# A nanobody against a MurR/RpiR family regulator

The target is a MurR/RpiR family transcriptional regulator from Alcaligenes, possibly just one domain of the protein.

Target sequence: MVTTKRTRRISPEAESPRSTPQAMLARIRSLLLTMGVASQRIGEFVINYPAEVVHMSVSEVAERTQCSEGSVVGFCKLLGATGFQQLKISLAQQIVQPVQ

The site is mostly helical. It includes the nonpolar L32, L33 and I47, the charged R29 and E44, and the polar Q40 and N48, with Y49 in a loop.

Starting nanobody: QVQLQESGGGLVQAGGSLRLSCAASGSTFRILNAGWYRQAPGKQRELVAHSYSVGITDYADSVKGRFTISRDNAKNTVYLQMNSLKPEDTAVYYCNAKILILSGSEYDYWGQGTQVTVSS

Structure prediction before any mutation:
């Protein structure tokens, strides 16, 4: 059997102290359904394509989600980021580091 | 809990059209991505179309140009417009959706299936 790291065996994480402070994707998932329609579209895109988003501009995300650039910035602020660049840094850290 | 219900299947003549619908219902959720799969008797379930975001859609080669997937998030409904139907499109069609629920968990849901039969 070839070793595979693509097996999706991850159950939903129980709320634990180590899953909370640094996991931007988990934060997006936990808050998404409390957000407005535009932010839900943006969050959906980020959840589906986090590695791609790390390499995008705010304009590219706005175009792909059919939202304004202001909506993308507002989404970032709802998550506690100062803007899109900080969101990307947080996503990149999660993609490289395991969720604590 | 979330449930998916397909509708719009039936018997149609070759060259005809059908529109399948997949309605998601339940408390507080969002469809993250969704698609349609089909299974003919004695065959494995195969991709028909799966939509991930605007402009990012996988279609099986056999349906490209004839089938179009769409989603209406206000109605929590996924559609498959099937045009120029052929007898080889005869199958049970299943809706699949990855759904985010309020806890922040994601689950894959499948519908019960709807029969599409294309007669020559």
């Amino acid at each position: 059997m070839v070793t595979t790291k693509r097996t999706r065996r991850i159950s939903p994480e129980a709320e634990s102290p180590r899953s909370t402070p640094q996991a931007m994707l988990a934060r997006i998932r936990s808050l998404l359904l409390t957000m407005g329609v535009a932010s839900q579209r943006i969050g959906e895109f980020v959840i589906n394509y986090p590695a791609e988003v790390v390499h995008m501009s705010v304009s590219e995300v706005a175009e792909r989600t059919q939202c304004s650039e202001g909506s993308v910035v507002g989404f970032c602020k709802l998550l506690g980021a100062t803007g899109f660049q900080q969101l990307k840094i947080s996503l990149a850290q999660q993609i490289v580091q395991p969720v604590q | 809990q979330v449930q998916l219900q397909e509708s719009g299947g039936g018997l149609v003549q070759a060259g005809g059209s059908l529109r399948l619908s997949c309605a998601a219902s339940g408390s507080t959720f969002r469809i993250l991505n969704a698609g349609w799969y089909r299974q003919a008797p004695g065959k494995q379930r195969e991709l028909v179309a799966h939509s991930y975001s605007v402009g990012i859609t996988d279609y099986a080669d056999s349906v490209k140009g004839r089938f179009t997937i769409s989603r209406d998030n206000a109605k929590n409904t996924v559609y498959l417009q099937m045009n120029s139907l052929k007898p080889e499109d005869t199958a049970v069609y299943y809706c699949n959706a990855k759904i985010l629920i309020l806890s922040g968990s994601e689950y894959d849901y499948w519908g019960q299936g709807t029969q599409v039969t294309v007669s020559s």

Numbering runs sequentially along each chain, without an antibody scheme. Every structure and binding effect here is a computational prediction, and none comes from experiment. Each round makes substitutions in the nanobody and compares the result with the reference, the best design so far.

## Round 1: T28V/L32F

In CDR1, the binder's T28 rests against target L33, while its L32 packs on target E44 and I47 and makes a backbone hydrogen bond to N48. What happens when both become more hydrophobic?

Computed binding goes down sharply, and no reliable pose emerges. A phenyl ring may be too bulky at 32, though T28V could also contribute.

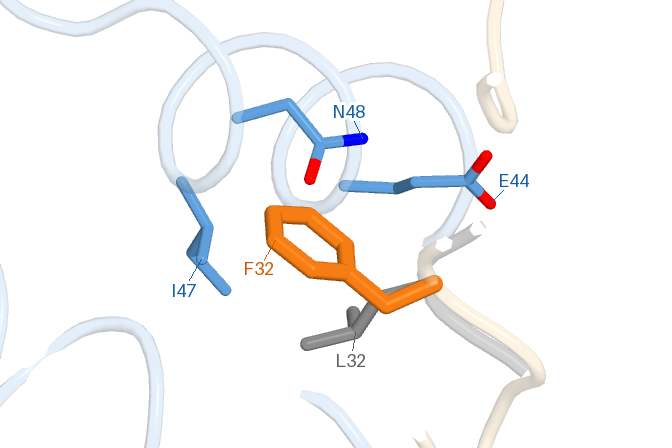
L32F overlaid on the reference pose, with the old side chain gray, the new one orange, and target E44, I47 and N48 blue. These views use one predicted model apiece and draw its polar contacts as dashes; the text goes by what most predictions agree on, which may be fewer bonds.

## Round 2: I56V/S105D

The binder's I56, in CDR2, packs on target Y49; S105, in CDR3, has no lasting contact. Do a smaller side chain and an added charge matter?

Computed binding is essentially unchanged, and the reference stays. The pose shifts, but V56 still meets Y49, and D105 only grazes target I10. Isoleucine's extra carbon seems dispensable.

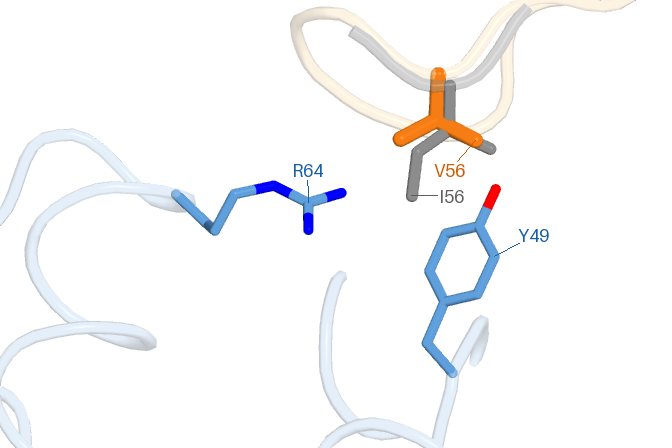
I56V by target Y49 and R64, with the old binder overlaid on the new pose.

## Round 3: I31A

The binder's I31, in CDR1, only brushes target E44. What does trimming it to alanine do?

The variant underperforms in silico and has no dependable pose. So faint a contact does not explain the loss; perhaps I31 supports the loop's shape.

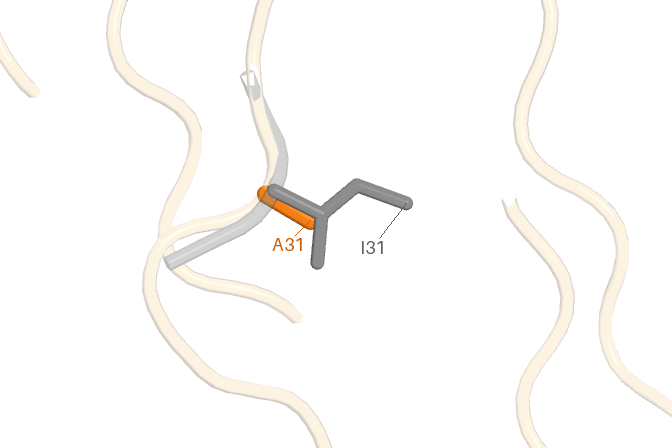
I31A, with no target residue near enough to draw.

## Round 4: L32P/L102F

Binder L32 lies against target E44 and I47 and bonds to N48 through the backbone, while L102, in CDR3, packs on target L33. How do two rings fare in their place?

The pair is computed to be strongly unfavorable, with no trustworthy pose. Proline lacks a backbone NH and could distort CDR1, but the bulkier F102 may share the blame.

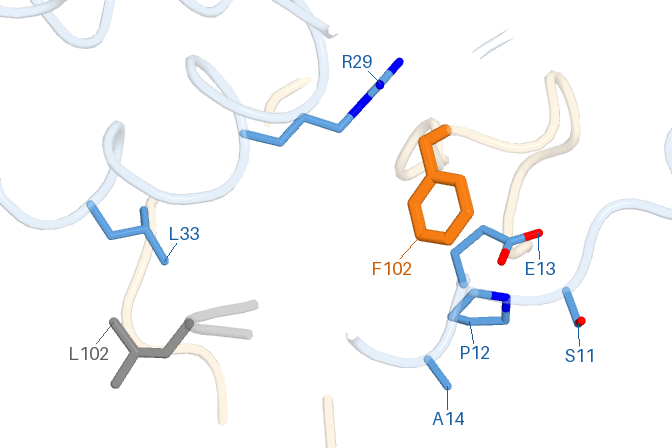
L102F overlaid on the reference pose, near target R29, L33 and S11 through A14.

## Round 5: F29Y/L32F

The binder's F29, in CDR1, skims target L33. What follows when it gains a hydroxyl and binder L32, beside target E44 and I47, becomes phenylalanine?

The modelled interaction gets much weaker, and its pose is uncertain. Both variants carrying L32F lose heavily, which casts suspicion on that substitution without isolating it.

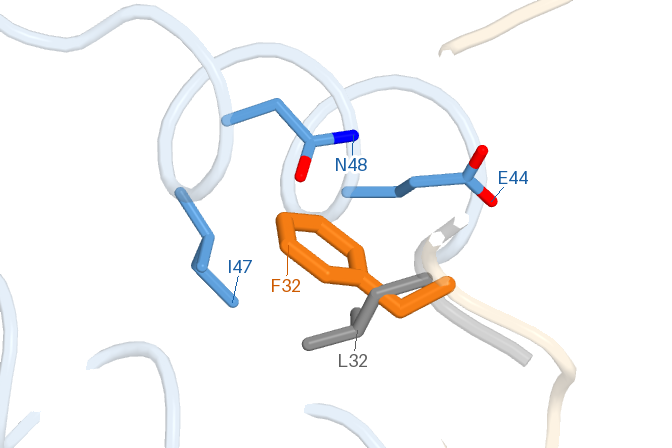
L32F overlaid on the reference pose, beside target E44, I47 and N48.

## Round 6: I101F

In CDR3, the binder's I101 has only a glancing contact with target L33. What does an aromatic ring do here?

Computed binding holds about level, so the reference is kept. F101 grazes target R29 and L33, while binder T28 loses its packing on L33. This position appears to have room but little to grip.

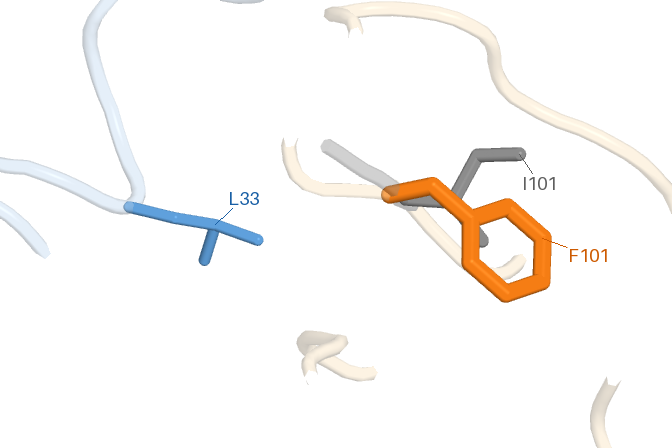
I101F next to target L33.

## Round 7: L102I/E106P

Binder L102 packs on target L33, and E106, also in CDR3, lies along target R29 in a salt bridge. How does the loop respond to isoleucine and proline?

Computed binding falls steeply, and the binder cannot be placed reliably. Proline removes the charge and constrains the backbone, a plausible cause, although the altered branching at 102 may matter too.

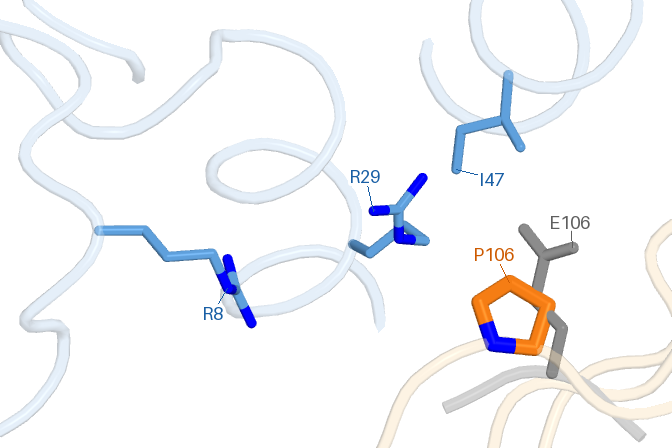
E106P with target R8, R29 and I47.

## Round 8: N33Q/E106H

The binder's N33, in CDR1, hydrogen-bonds to target N48, and E106 pairs with target R29. What comes of a longer amide and a histidine?

The combination is computed to be unfavorable. Q33 keeps the bond and adds packing on N48, but H106 hardly reaches R29, and binder L32 loses its packing on E44. The missing salt bridge is a likely contributor.

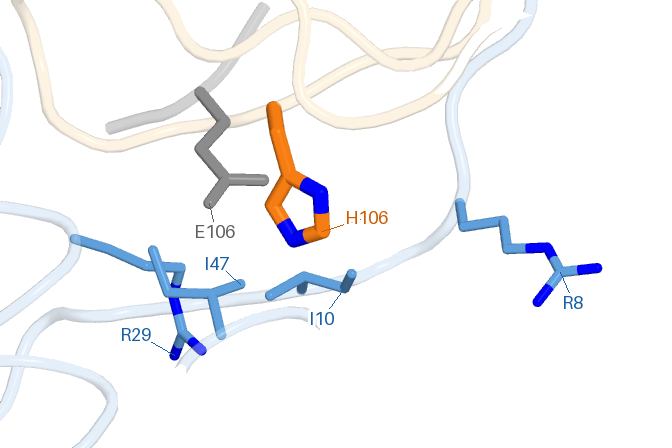
E106H with target R8, I10, R29 and I47.

## Round 9: L102R/E106A

Again the binder's L102 covers target L33 and its E106 pairs with R29. What if the first gains a charge and the second loses one?

The modelled interaction gets weaker. R102 scarcely meets L33, and A106 makes no stable contact. Arginine probably suits this nonpolar spot poorly, and alanine cannot form a salt bridge; their shares cannot be separated.

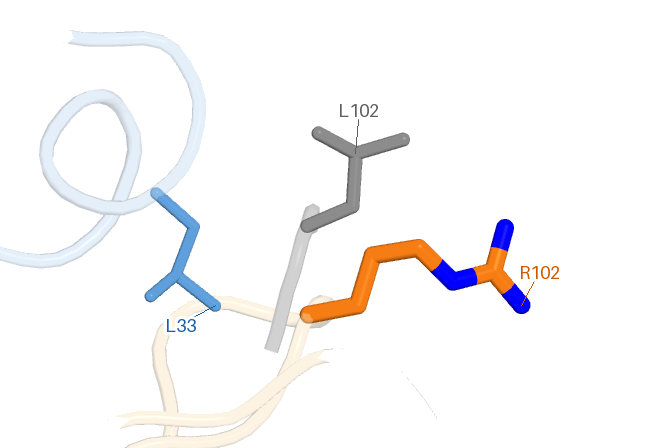
L102R beside target L33.

## Round 10: Y52N/L102M

The binder's Y52, in CDR2, packs on target Y49 and has a backbone hydrogen bond to N48, while L102 sits on target L33. How do asparagine and methionine compare?

They underperform badly in silico, leaving no credible pose. Asparagine may offer Y49 too little nonpolar surface, or flexible methionine may fit L33 less well.

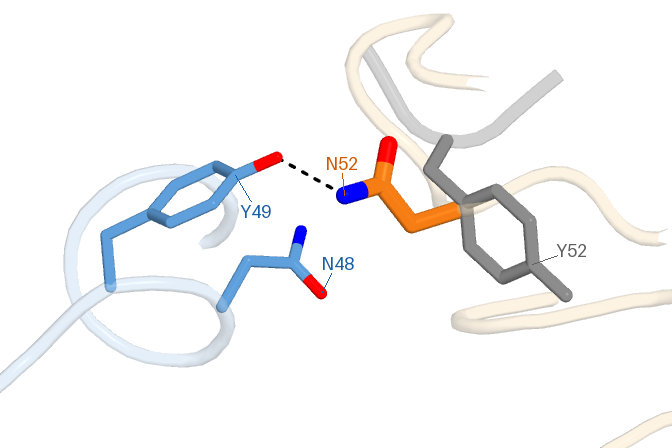
Y52N beside target N48 and Y49.

## Round 11: R30G

The binder's R30, in CDR1, packs against and hydrogen-bonds to target Q40, and forms a salt bridge with E44. What happens without its side chain?

Computed binding goes down a long way, with no settled pose. This lone substitution suggests that the arginine is an anchor, though glycine may also loosen the loop.

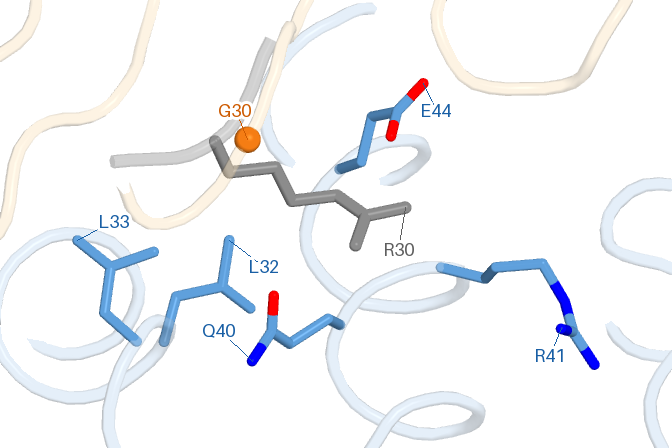
R30G overlaid on the reference pose, with target L32, L33, Q40, R41 and E44.

## Round 12: S53R

The binder's small S53, in CDR2, sits against target Y49. What does a long, positive side chain do there?

It is computed to be very unfavorable, and the pose is unresolved. Crowding is a reasonable guess, as is repulsion from the nearby target R64.

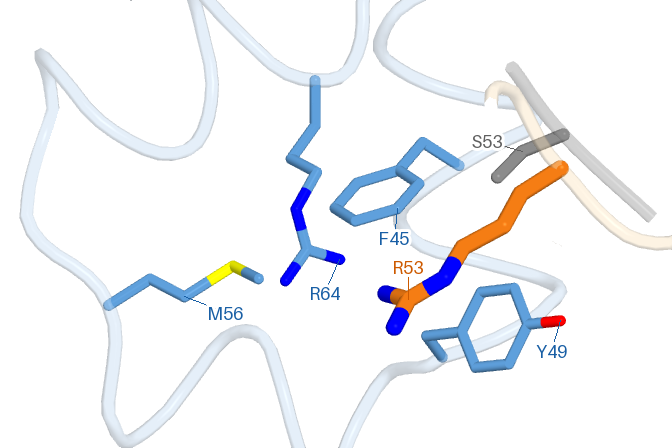
S53R overlaid on the reference pose, among target F45, Y49, M56 and R64.

## Round 13: L100Y

In CDR3, the binder's L100 packs on target R29 and L32. How does tyrosine fare on that surface?

The modelled interaction becomes far weaker, and no convincing pose is found. The space probably suits a compact aliphatic group better than a long, hydroxyl-tipped ring.

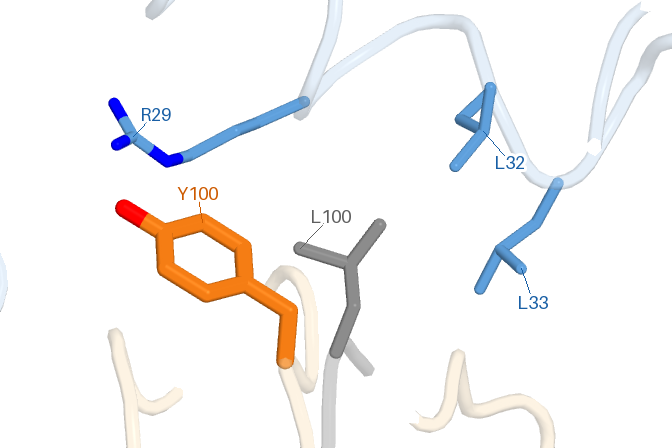
L100Y overlaid on the reference pose, against target R29, L32 and L33.

## Round 14: I56D

The binder's I56 meets target Y49 through packing alone. What happens when it becomes an acid?

Computed binding goes up, and this variant becomes the reference. D56 keeps the packing and adds a hydrogen bond to Y49. Since valine, tried alongside S105D, changes little, the new bond is the likely source of the gain. Target R64 is nearby, but no salt bridge is seen.

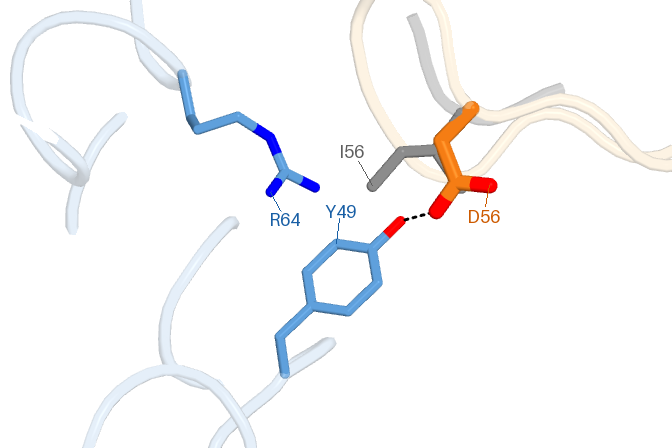
I56D beside target Y49 and R64.

## Round 15: D56S/L100V

Binder D56 now bonds to and packs on target Y49, and L100 touches target R29, L32 and L33. What if both shrink?

The variant falls far behind in silico and lacks a reliable pose. Serine may not reproduce the bond to Y49, valine may leave a gap, or both.

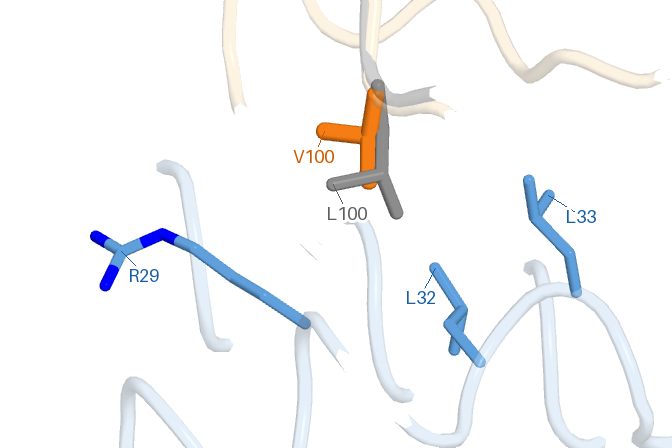
L100V overlaid on the reference pose, with target R29, L32 and L33.

## Round 16: Y52I/E106D

Binder Y52 packs on target Y49 and bonds to N48 through the backbone; E106 packs on and pairs with target R29. How do an aliphatic residue and a shorter acid perform?

The modelled interaction gets stronger, and both join the reference. I52 packs on N48 and Y49, and D106 keeps the salt bridge. Yet the backbone bond at 52 and the packing at 106 disappear, as do binder N33's bond to N48 and L100's contact with target L33. The contacts do not clearly explain the gain, and neither substitution can claim it alone.

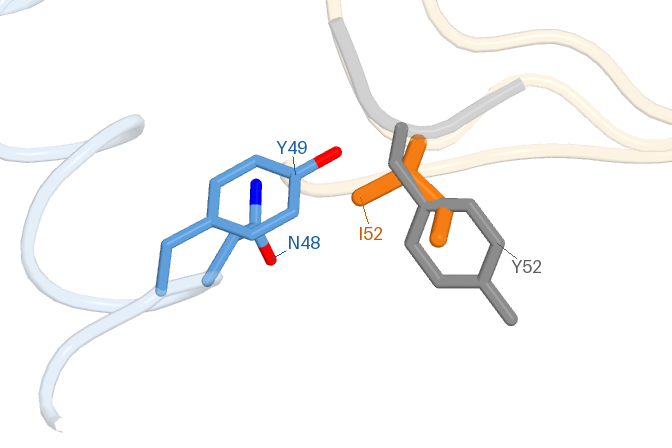
Y52I against target N48 and Y49.

## Round 17: R30H/S53Q

Binder R30 holds target Q40 and E44, and S53 now hydrogen-bonds to target Y49. Can other polar residues do these jobs?

Computed binding drops markedly. H30 packs on target L32 and Q40 and hydrogen-bonds to E44, but the salt bridge and the bond to Q40 are gone. Q53 leaves Y49 for target F45. These losses apparently outweigh the return of binder N33's bond to N48 and L100's packing on L33.

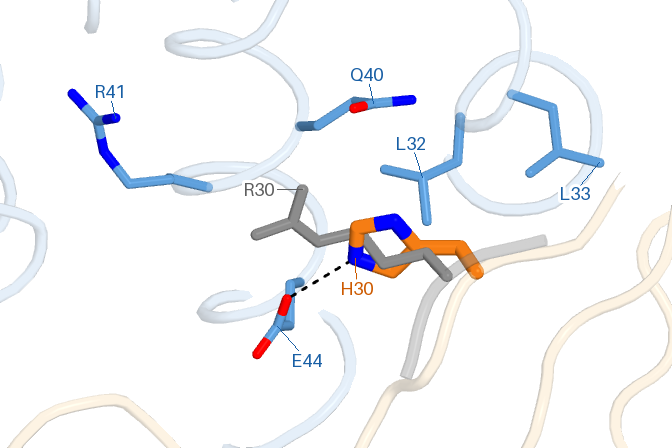
R30H with target L32, L33, Q40, R41 and E44.

## Round 18: D56V/I101L

The binder's D56 bonds to target Y49, while I101 just brushes target L33. What is the effect of valine and leucine here?

The pair is computed to be highly unfavorable. V56 still packs on Y49, but both it and binder S53 now lack hydrogen bonds there, although binder N33 regains its bond to N48. L101 remains peripheral, so the loss of aspartate is the likelier cause.

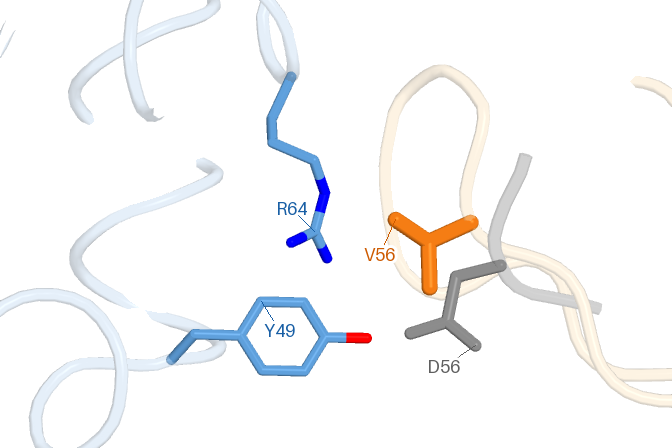
D56V beside target Y49 and R64.

## Round 19: F29L/L100I

Binder F29 lightly touches target L33, and L100 packs on target R29 and L32. What do a leucine and an isoleucine change?

This variant outperforms the reference in silico and replaces it. L29 still grazes L33, and I100 keeps the same partners, so those contacts leave the gain unexplained. A subtler fit at either position is possible.

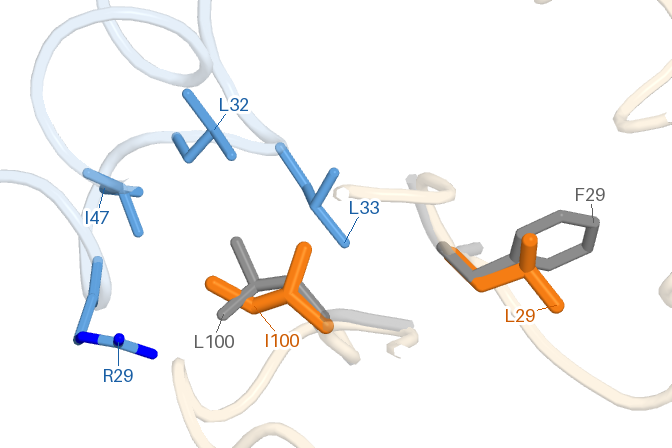
L100I and F29L, with target R29, L32, L33 and I47.

## The resulting design

The best design overall carries F29L/Y52I/I56D/L100I/E106D. Its computed binding is far stronger than that of the start, and its predicted interface is confident.

Final nanobody: QVQLQESGGGLVQAGGSLRLSCAASGSTLRILNAGWYRQAPGKQRELVAHSISVGDTDYADSVKGRFTISRDNAKNTVYLQMNSLKPEDTAVYYCNAKIIILSGSDYDYWGQGTQVTVSS

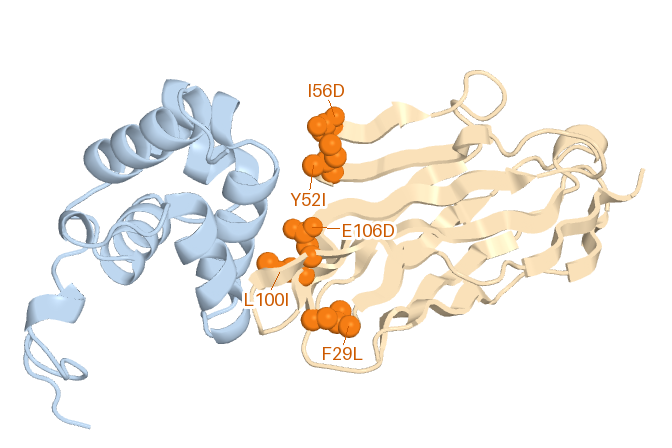
The whole final complex, with the target pale blue, the binder pale orange, and side chains that differ from the start as orange spheres.

## What this target wants

Around target Q40 and E44, the predictions favor arginine at binder position 30, with framework R71 also pairing with E44. Binder L32 packs on E44, and both its backbone hydrogen bond and N33 engage target N48.

At target Y49, they favor packing combined with hydrogen bonds: a small serine at binder 53, aspartate at 56, and a hydrophobic residue at 52.

Across target R29, L32 and L33, they favor medium aliphatic side chains, binder I100 and L102, with T28 also on L33 and an acid at 106 to pair with R29. Binder positions 101 and 105 seem more tolerant.

The single substitutions argue against stripping binder R30 or I31, and against arginine at 53 or tyrosine at 100. With less certainty, because they come from paired substitutions, the predictions also discourage replacing binder L32 or L102, putting proline at 32 or 106, and giving up the acid at 56 or 106.